# Design review: a minibinder for a TACK group ACT domain-containing protein

Target sequence: MINLLDILWEVFKDKPGQKAVVDLLIKYGLSVRDGNIYLGDIRIPFSSLAEAAEVDRRVIASTVKSIEDNPSLKRFFNRLLPAGPFLRDVARDIGYTVLVIIPTRDQPGIIAGVSTILARRNINIVQIIAEAPQLIKVQKMYIVVEGEVPGDVLNEIKDLEYVESLQIM

Starting binder sequence: SEQFNSVSELLDRLEEEGSARMEVGVDEETLYEVRRVLESYGIRVIATVEGPGLYDLEAELLDEDVDVEAAKRDAEEVLRRLQ

All structures and binding changes described here are computational predictions, not measurements.

## Y55R

For Y55R, predicted binding is far lower than for the starting design, which remains the incumbent. The binder's Tyr55, on strand 3, only grazes the target's Gly151, Leu154 and Ile168, yet the mutant cannot be docked reliably. A charge is probably unwelcome beside this nonpolar patch.

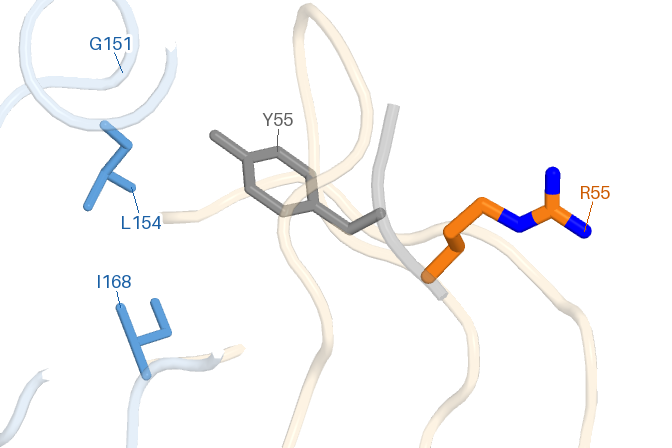
Y55R beside target Gly151, Leu154 and Ile168, with the old side chain gray, the new one orange and target residues blue. Each close-up shows one of several predicted models, with close polar atoms joined by dashes; the text counts only contacts that most of the models share.

## Y32R

The Y32R mutant shows essentially unchanged modelled binding and is not adopted. On binder helix 2, Tyr32 rests against target Glu148 and hydrogen-bonds to the backbone of target Val149, whereas arginine finds no lasting partner. Binder Arg36 loses its salt bridge to Glu148, but a new one between binder Arg44 and target Asp89 may compensate.

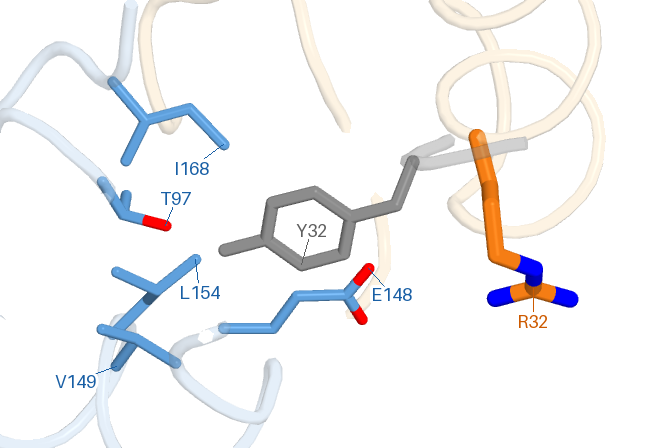
Y32R with target Thr97, Glu148, Val149, Leu154 and Ile168.

## V49A+E50D

If the binder takes on V49A+E50D, its engagement is expected to be severely impaired. On binder strand 2, Val49 nestles among the target's Leu154, Lys158 and Leu166 and pairs backbones with Leu166, while neighbouring Glu50 only brushes Lys158. The mutant yields no trustworthy complex. Lost valine packing is the likelier cause, although neither mutation is tested alone.

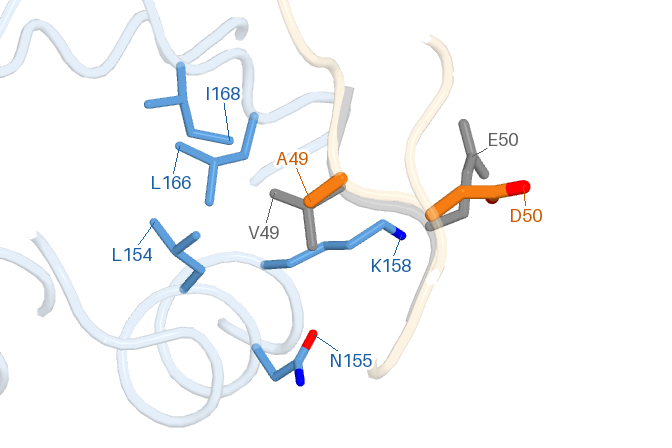
V49A+E50D with target Leu154, Asn155, Lys158, Leu166 and Ile168.

## A47S

Computed against the incumbent, A47S is negative for binding. Serine keeps this strand 2 position's backbone hydrogen bond to target Ile168, but binder Tyr32, Arg36 and Pro52 lose interactions elsewhere. A hydroxyl may sit poorly beside the hydrophobic isoleucine and shift the fit.

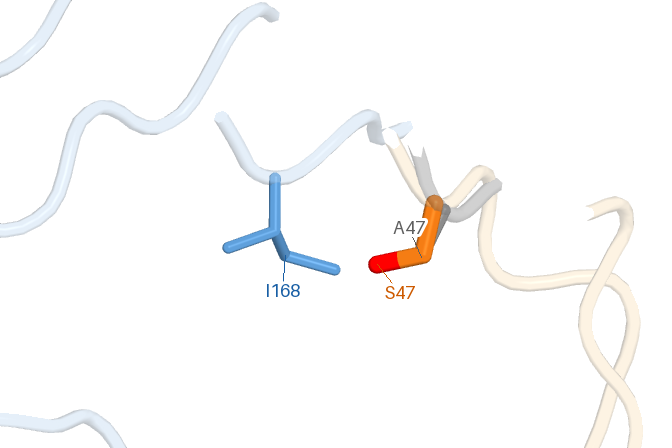
A47S beside target Ile168.

## E39D+Y55K

For E39D+Y55K, predicted binding is much lower. On binder helix 2, Asp39 retains the glutamate's salt bridge to target Arg92 but lies near the like charge of target Asp93. Binder Lys55 gives up the tyrosine's light contact with the nonpolar patch. Either change could hurt, and the second echoes Y55R.

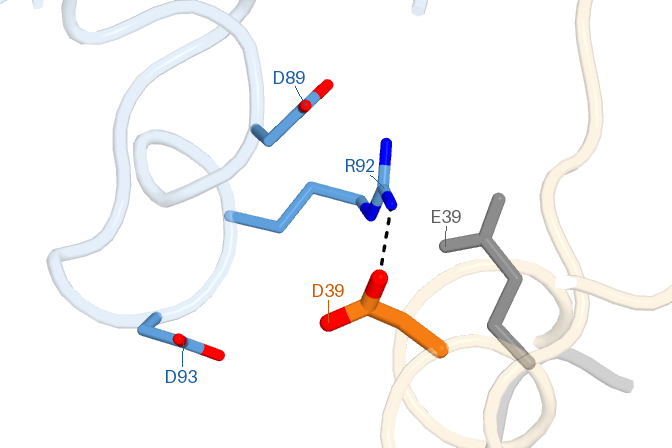
E39D with target Asp89, Arg92 and Asp93.

## G51D

The G51D mutant shows reduced binding in the prediction. Binder Gly51, on strand 2, skims target Asn155. Aspartate also reaches lightly to target Lys158, which gains a hydrogen bond with binder Glu50. These contacts do not explain the decline.

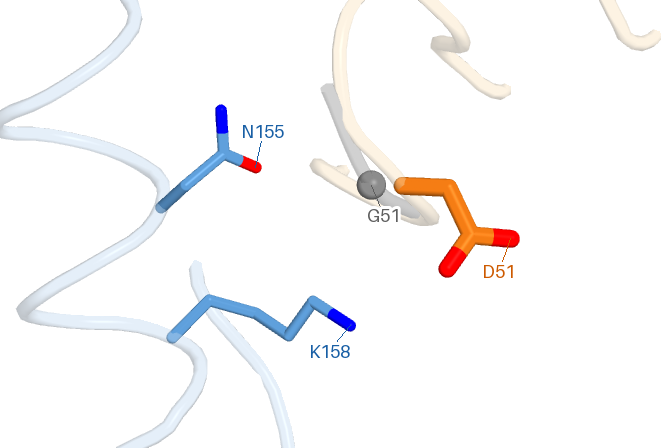
G51D with target Asn155 and Lys158.

## E28M+P52A

With E28M+P52A, engagement is expected to be preserved, and the incumbent stays. On binder helix 2, Glu28 lies against target Pro150 and Gly151, while methionine contacts Gly151 and Leu154. In the binder's loop, alanine loosens the contact Pro52 makes with target Asn155. A gain and a loss may cancel.

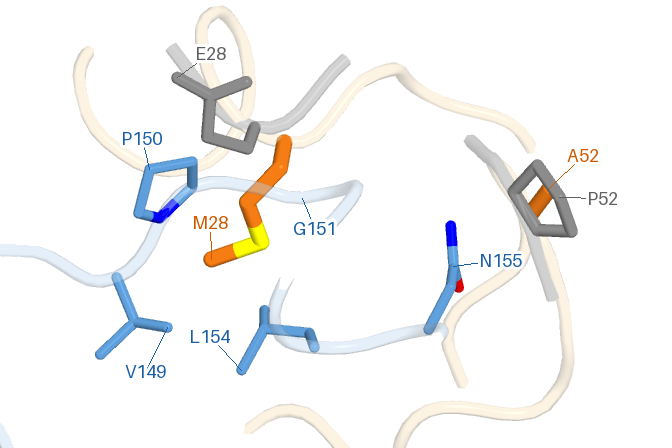
E28M+P52A with target Val149, Pro150, Gly151, Leu154 and Asn155.

## Y32N+E39H

The computed outcome of Y32N+E39H is flat for binding, so neither mutation is kept. Binder Asn32 hydrogen-bonds to target Glu148, replacing the tyrosine's bond to the Val149 backbone. Binder His39 still leans on target Arg92 but trades the salt bridge for a hydrogen bond to target Asp93. That bridge appears replaceable, at least when binder Arg44 also pairs with target Asp89, as it does here.

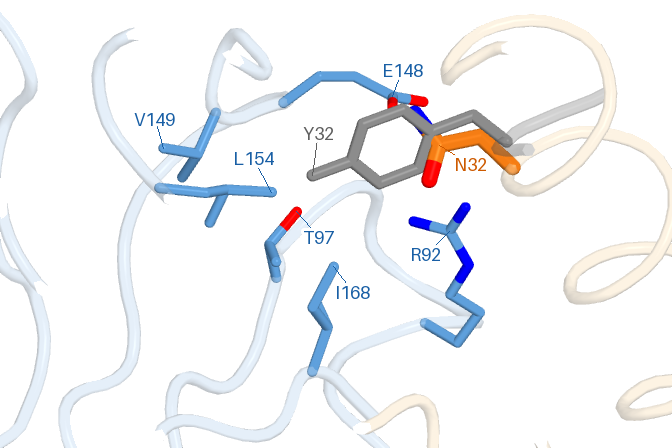
Y32N with target Arg92, Thr97, Glu148, Val149, Leu154 and Ile168.

## G51Y

For G51Y, modelled binding is lower. The binder's glycine lightly touches target Asn155, whereas tyrosine makes no consistent contact. Since the very different aspartate also fares worse, this position may need glycine's small size or backbone freedom.

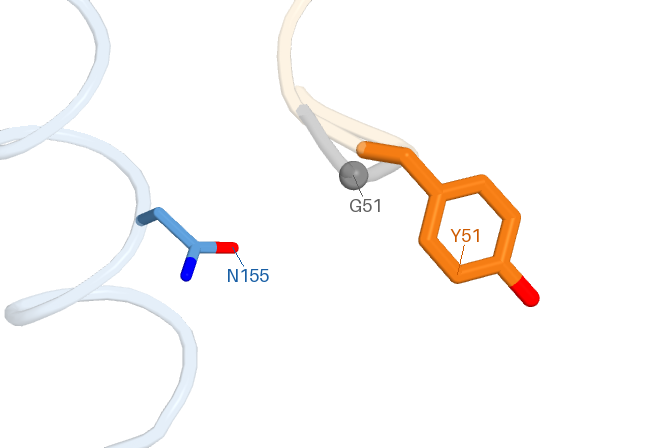
G51Y beside target Asn155.

## Y32Q+E50S

The Y32Q+E50S mutant shows weaker predicted binding. Binder Gln32 stays against target Glu148 without the hydrogen bond to Val149, and binder Ser50 loses the glutamate's faint contact with target Lys158. Binder Pro52 also slips off target Asn155. Other replacements of Tyr32 are tolerated, which casts suspicion on E50S without isolating it.

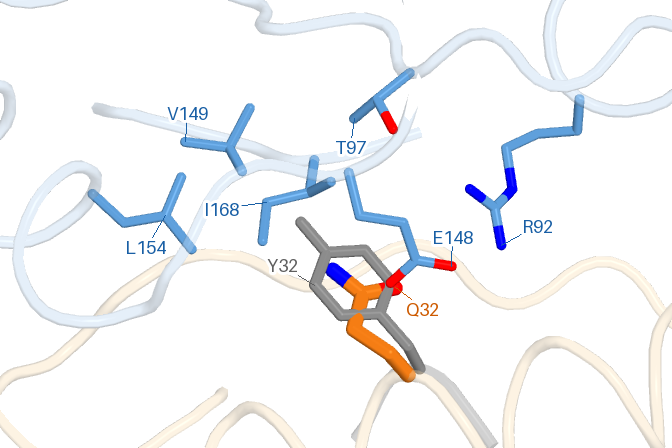
Y32Q with target Arg92, Thr97, Glu148, Val149, Leu154 and Ile168.

## A47N

If the binder takes on A47N, engagement is predicted to be greatly impaired. Binder Ala47 pairs backbones with target Ile168, but with asparagine no dependable binding arrangement emerges. As with serine, polarity probably suits this spot badly, and extra bulk may compound the problem.

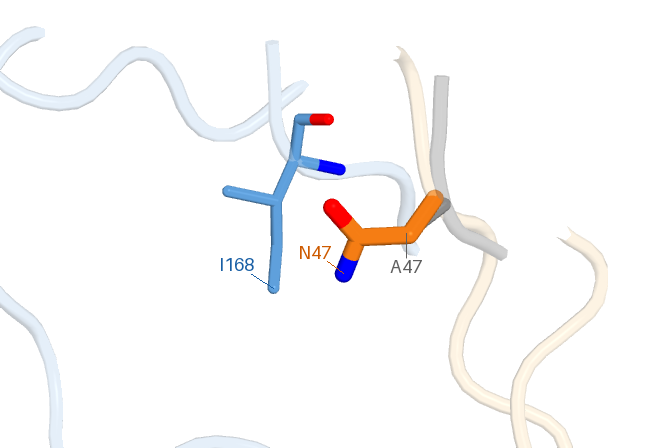
A47N beside target Ile168.

## I46L

Computed against the incumbent, I46L is neutral for binding and is not retained. Binder Ile46, on strand 2, sits against target Gln167, and leucine reaches target Met169 as well. These similarly sized hydrophobic side chains seem interchangeable here.

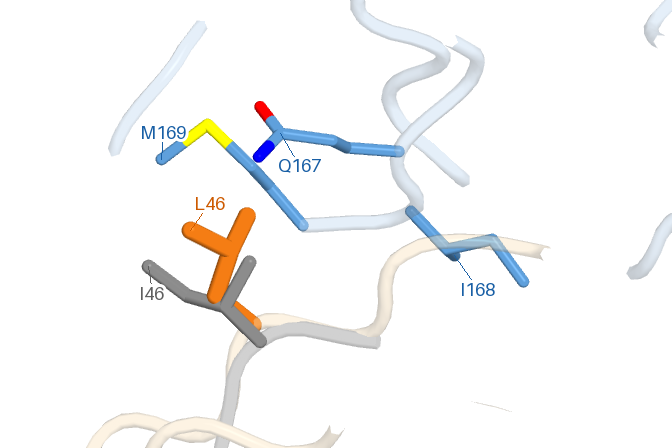
I46L with target Gln167, Ile168 and Met169.

## E28D

For E28D, predicted binding is higher, and this mutant becomes the incumbent. Binder Asp28 keeps the glutamate's packing against target Pro150 and Gly151 and adds a hydrogen bond to the Gly151 backbone. The shorter side chain plausibly holds its carboxylate where the backbone NH can donate to it. Binder Tyr32 also settles against target Val149.

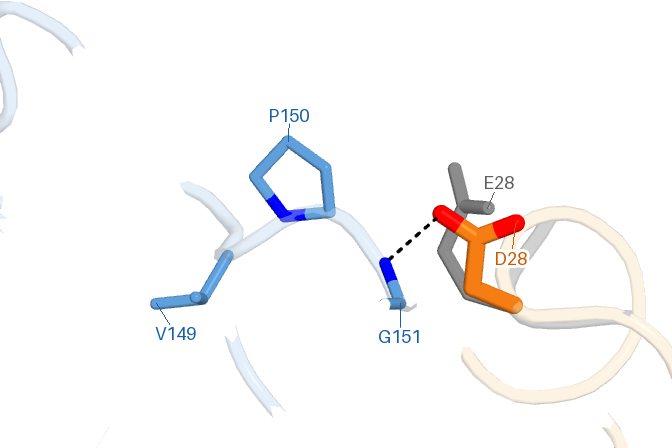
E28D with target Val149, Pro150 and Gly151.

## I46Y+A47L

The I46Y+A47L mutant shows reduced modelled binding relative to the E28D incumbent. Before and after, binder position 46 contacts target Gln167 and Met169, while position 47 packs and pairs backbones with target Ile168. Elsewhere, binder Asp28 loses its packing and binder Tyr32 leaves target Glu148, although binder Arg44 gains bonds to target Asp89. Extra bulk on the strand may lever helix 2 out of place.

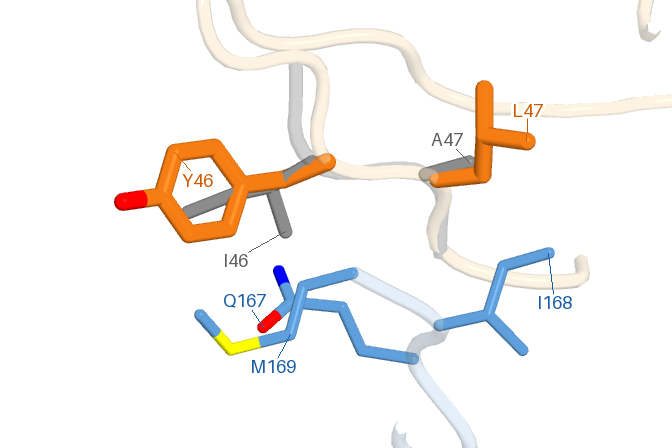
I46Y+A47L with target Gln167, Ile168 and Met169.

## R35A+E39N

With R35A+E39N added to the E28D incumbent, engagement is expected to be enhanced, and both helix 2 mutations are kept. In that incumbent, binder Arg35 touches target Met169 and hydrogen-bonds to its backbone, whereas alanine rests on target Arg92. Binder Asn39 stays against Arg92, exchanging the glutamate's salt bridge for a hydrogen bond to target Asp93.

Elsewhere, binder Leu31 meets target Ile168, binder Arg44 forms a salt bridge with target Asp89, and the backbone of binder Val45 hydrogen-bonds to Arg92. Removing a long, positive side chain may let Arg92 settle in, but the mutations' contributions cannot be separated.

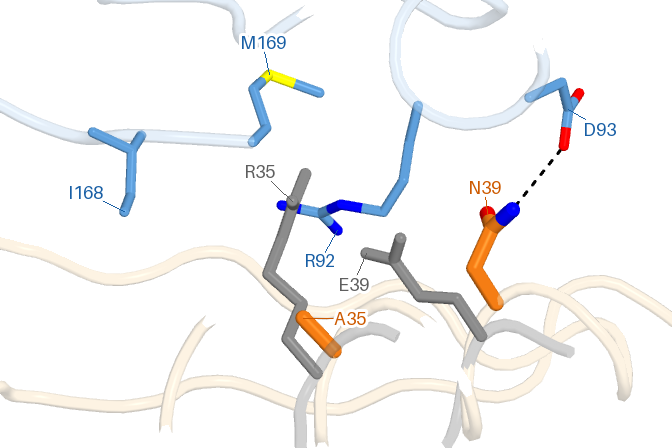
R35A+E39N with target Arg92, Asp93, Ile168 and Met169.

## The final design: E28D+R35A+E39N

The best design carries E28D+R35A+E39N. Its interface is modelled with confidence, and its predicted binding is far better than the starting design's.

Final binder sequence: SEQFNSVSELLDRLEEEGSARMEVGVDDETLYEVARVLNSYGIRVIATVEGPGLYDLEAELLDEDVDVEAAKRDAEEVLRRLQ

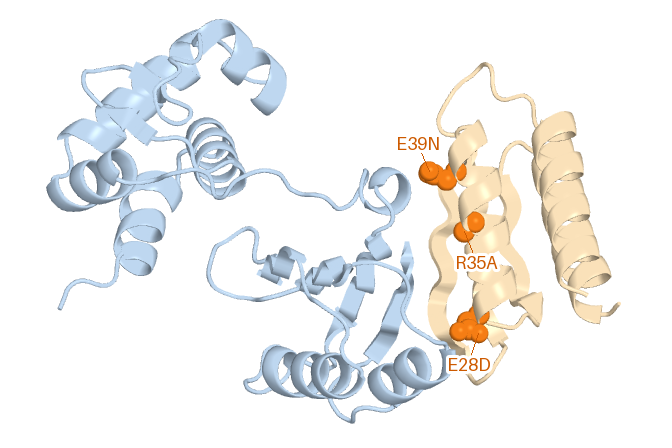
The whole final complex, with the target pale blue, the binder pale orange and side chains that differ from the start as orange spheres.

## What this target wants from a binder

The predictions favor a binder strand that pairs backbones with the target's Leu166 and Ile168. On that strand, they favor small, nonpolar Ala47, hydrophobic Val49 against target Leu154, and Gly51. Binder position 46 accepts isoleucine or leucine, while Thr48, never varied, hydrogen-bonds to target Gln167.

On binder helix 2, they favor a short hydrogen-bond acceptor, Asp28, facing the backbone of target Gly151, and the combination of small Ala35 and neutral, polar Asn39 facing target Arg92 and Asp93. Binder Tyr32 is more replaceable than its contacts suggest, whereas lightly touching Tyr55 appears worth keeping.

The predictions argue against positive charge at binder position 55, polar side chains at 47 and replacement of Gly51. They also disfavor enlarging positions 46 and 47 together, shortening 49 and 50 together, and combining Gln32 with Ser50.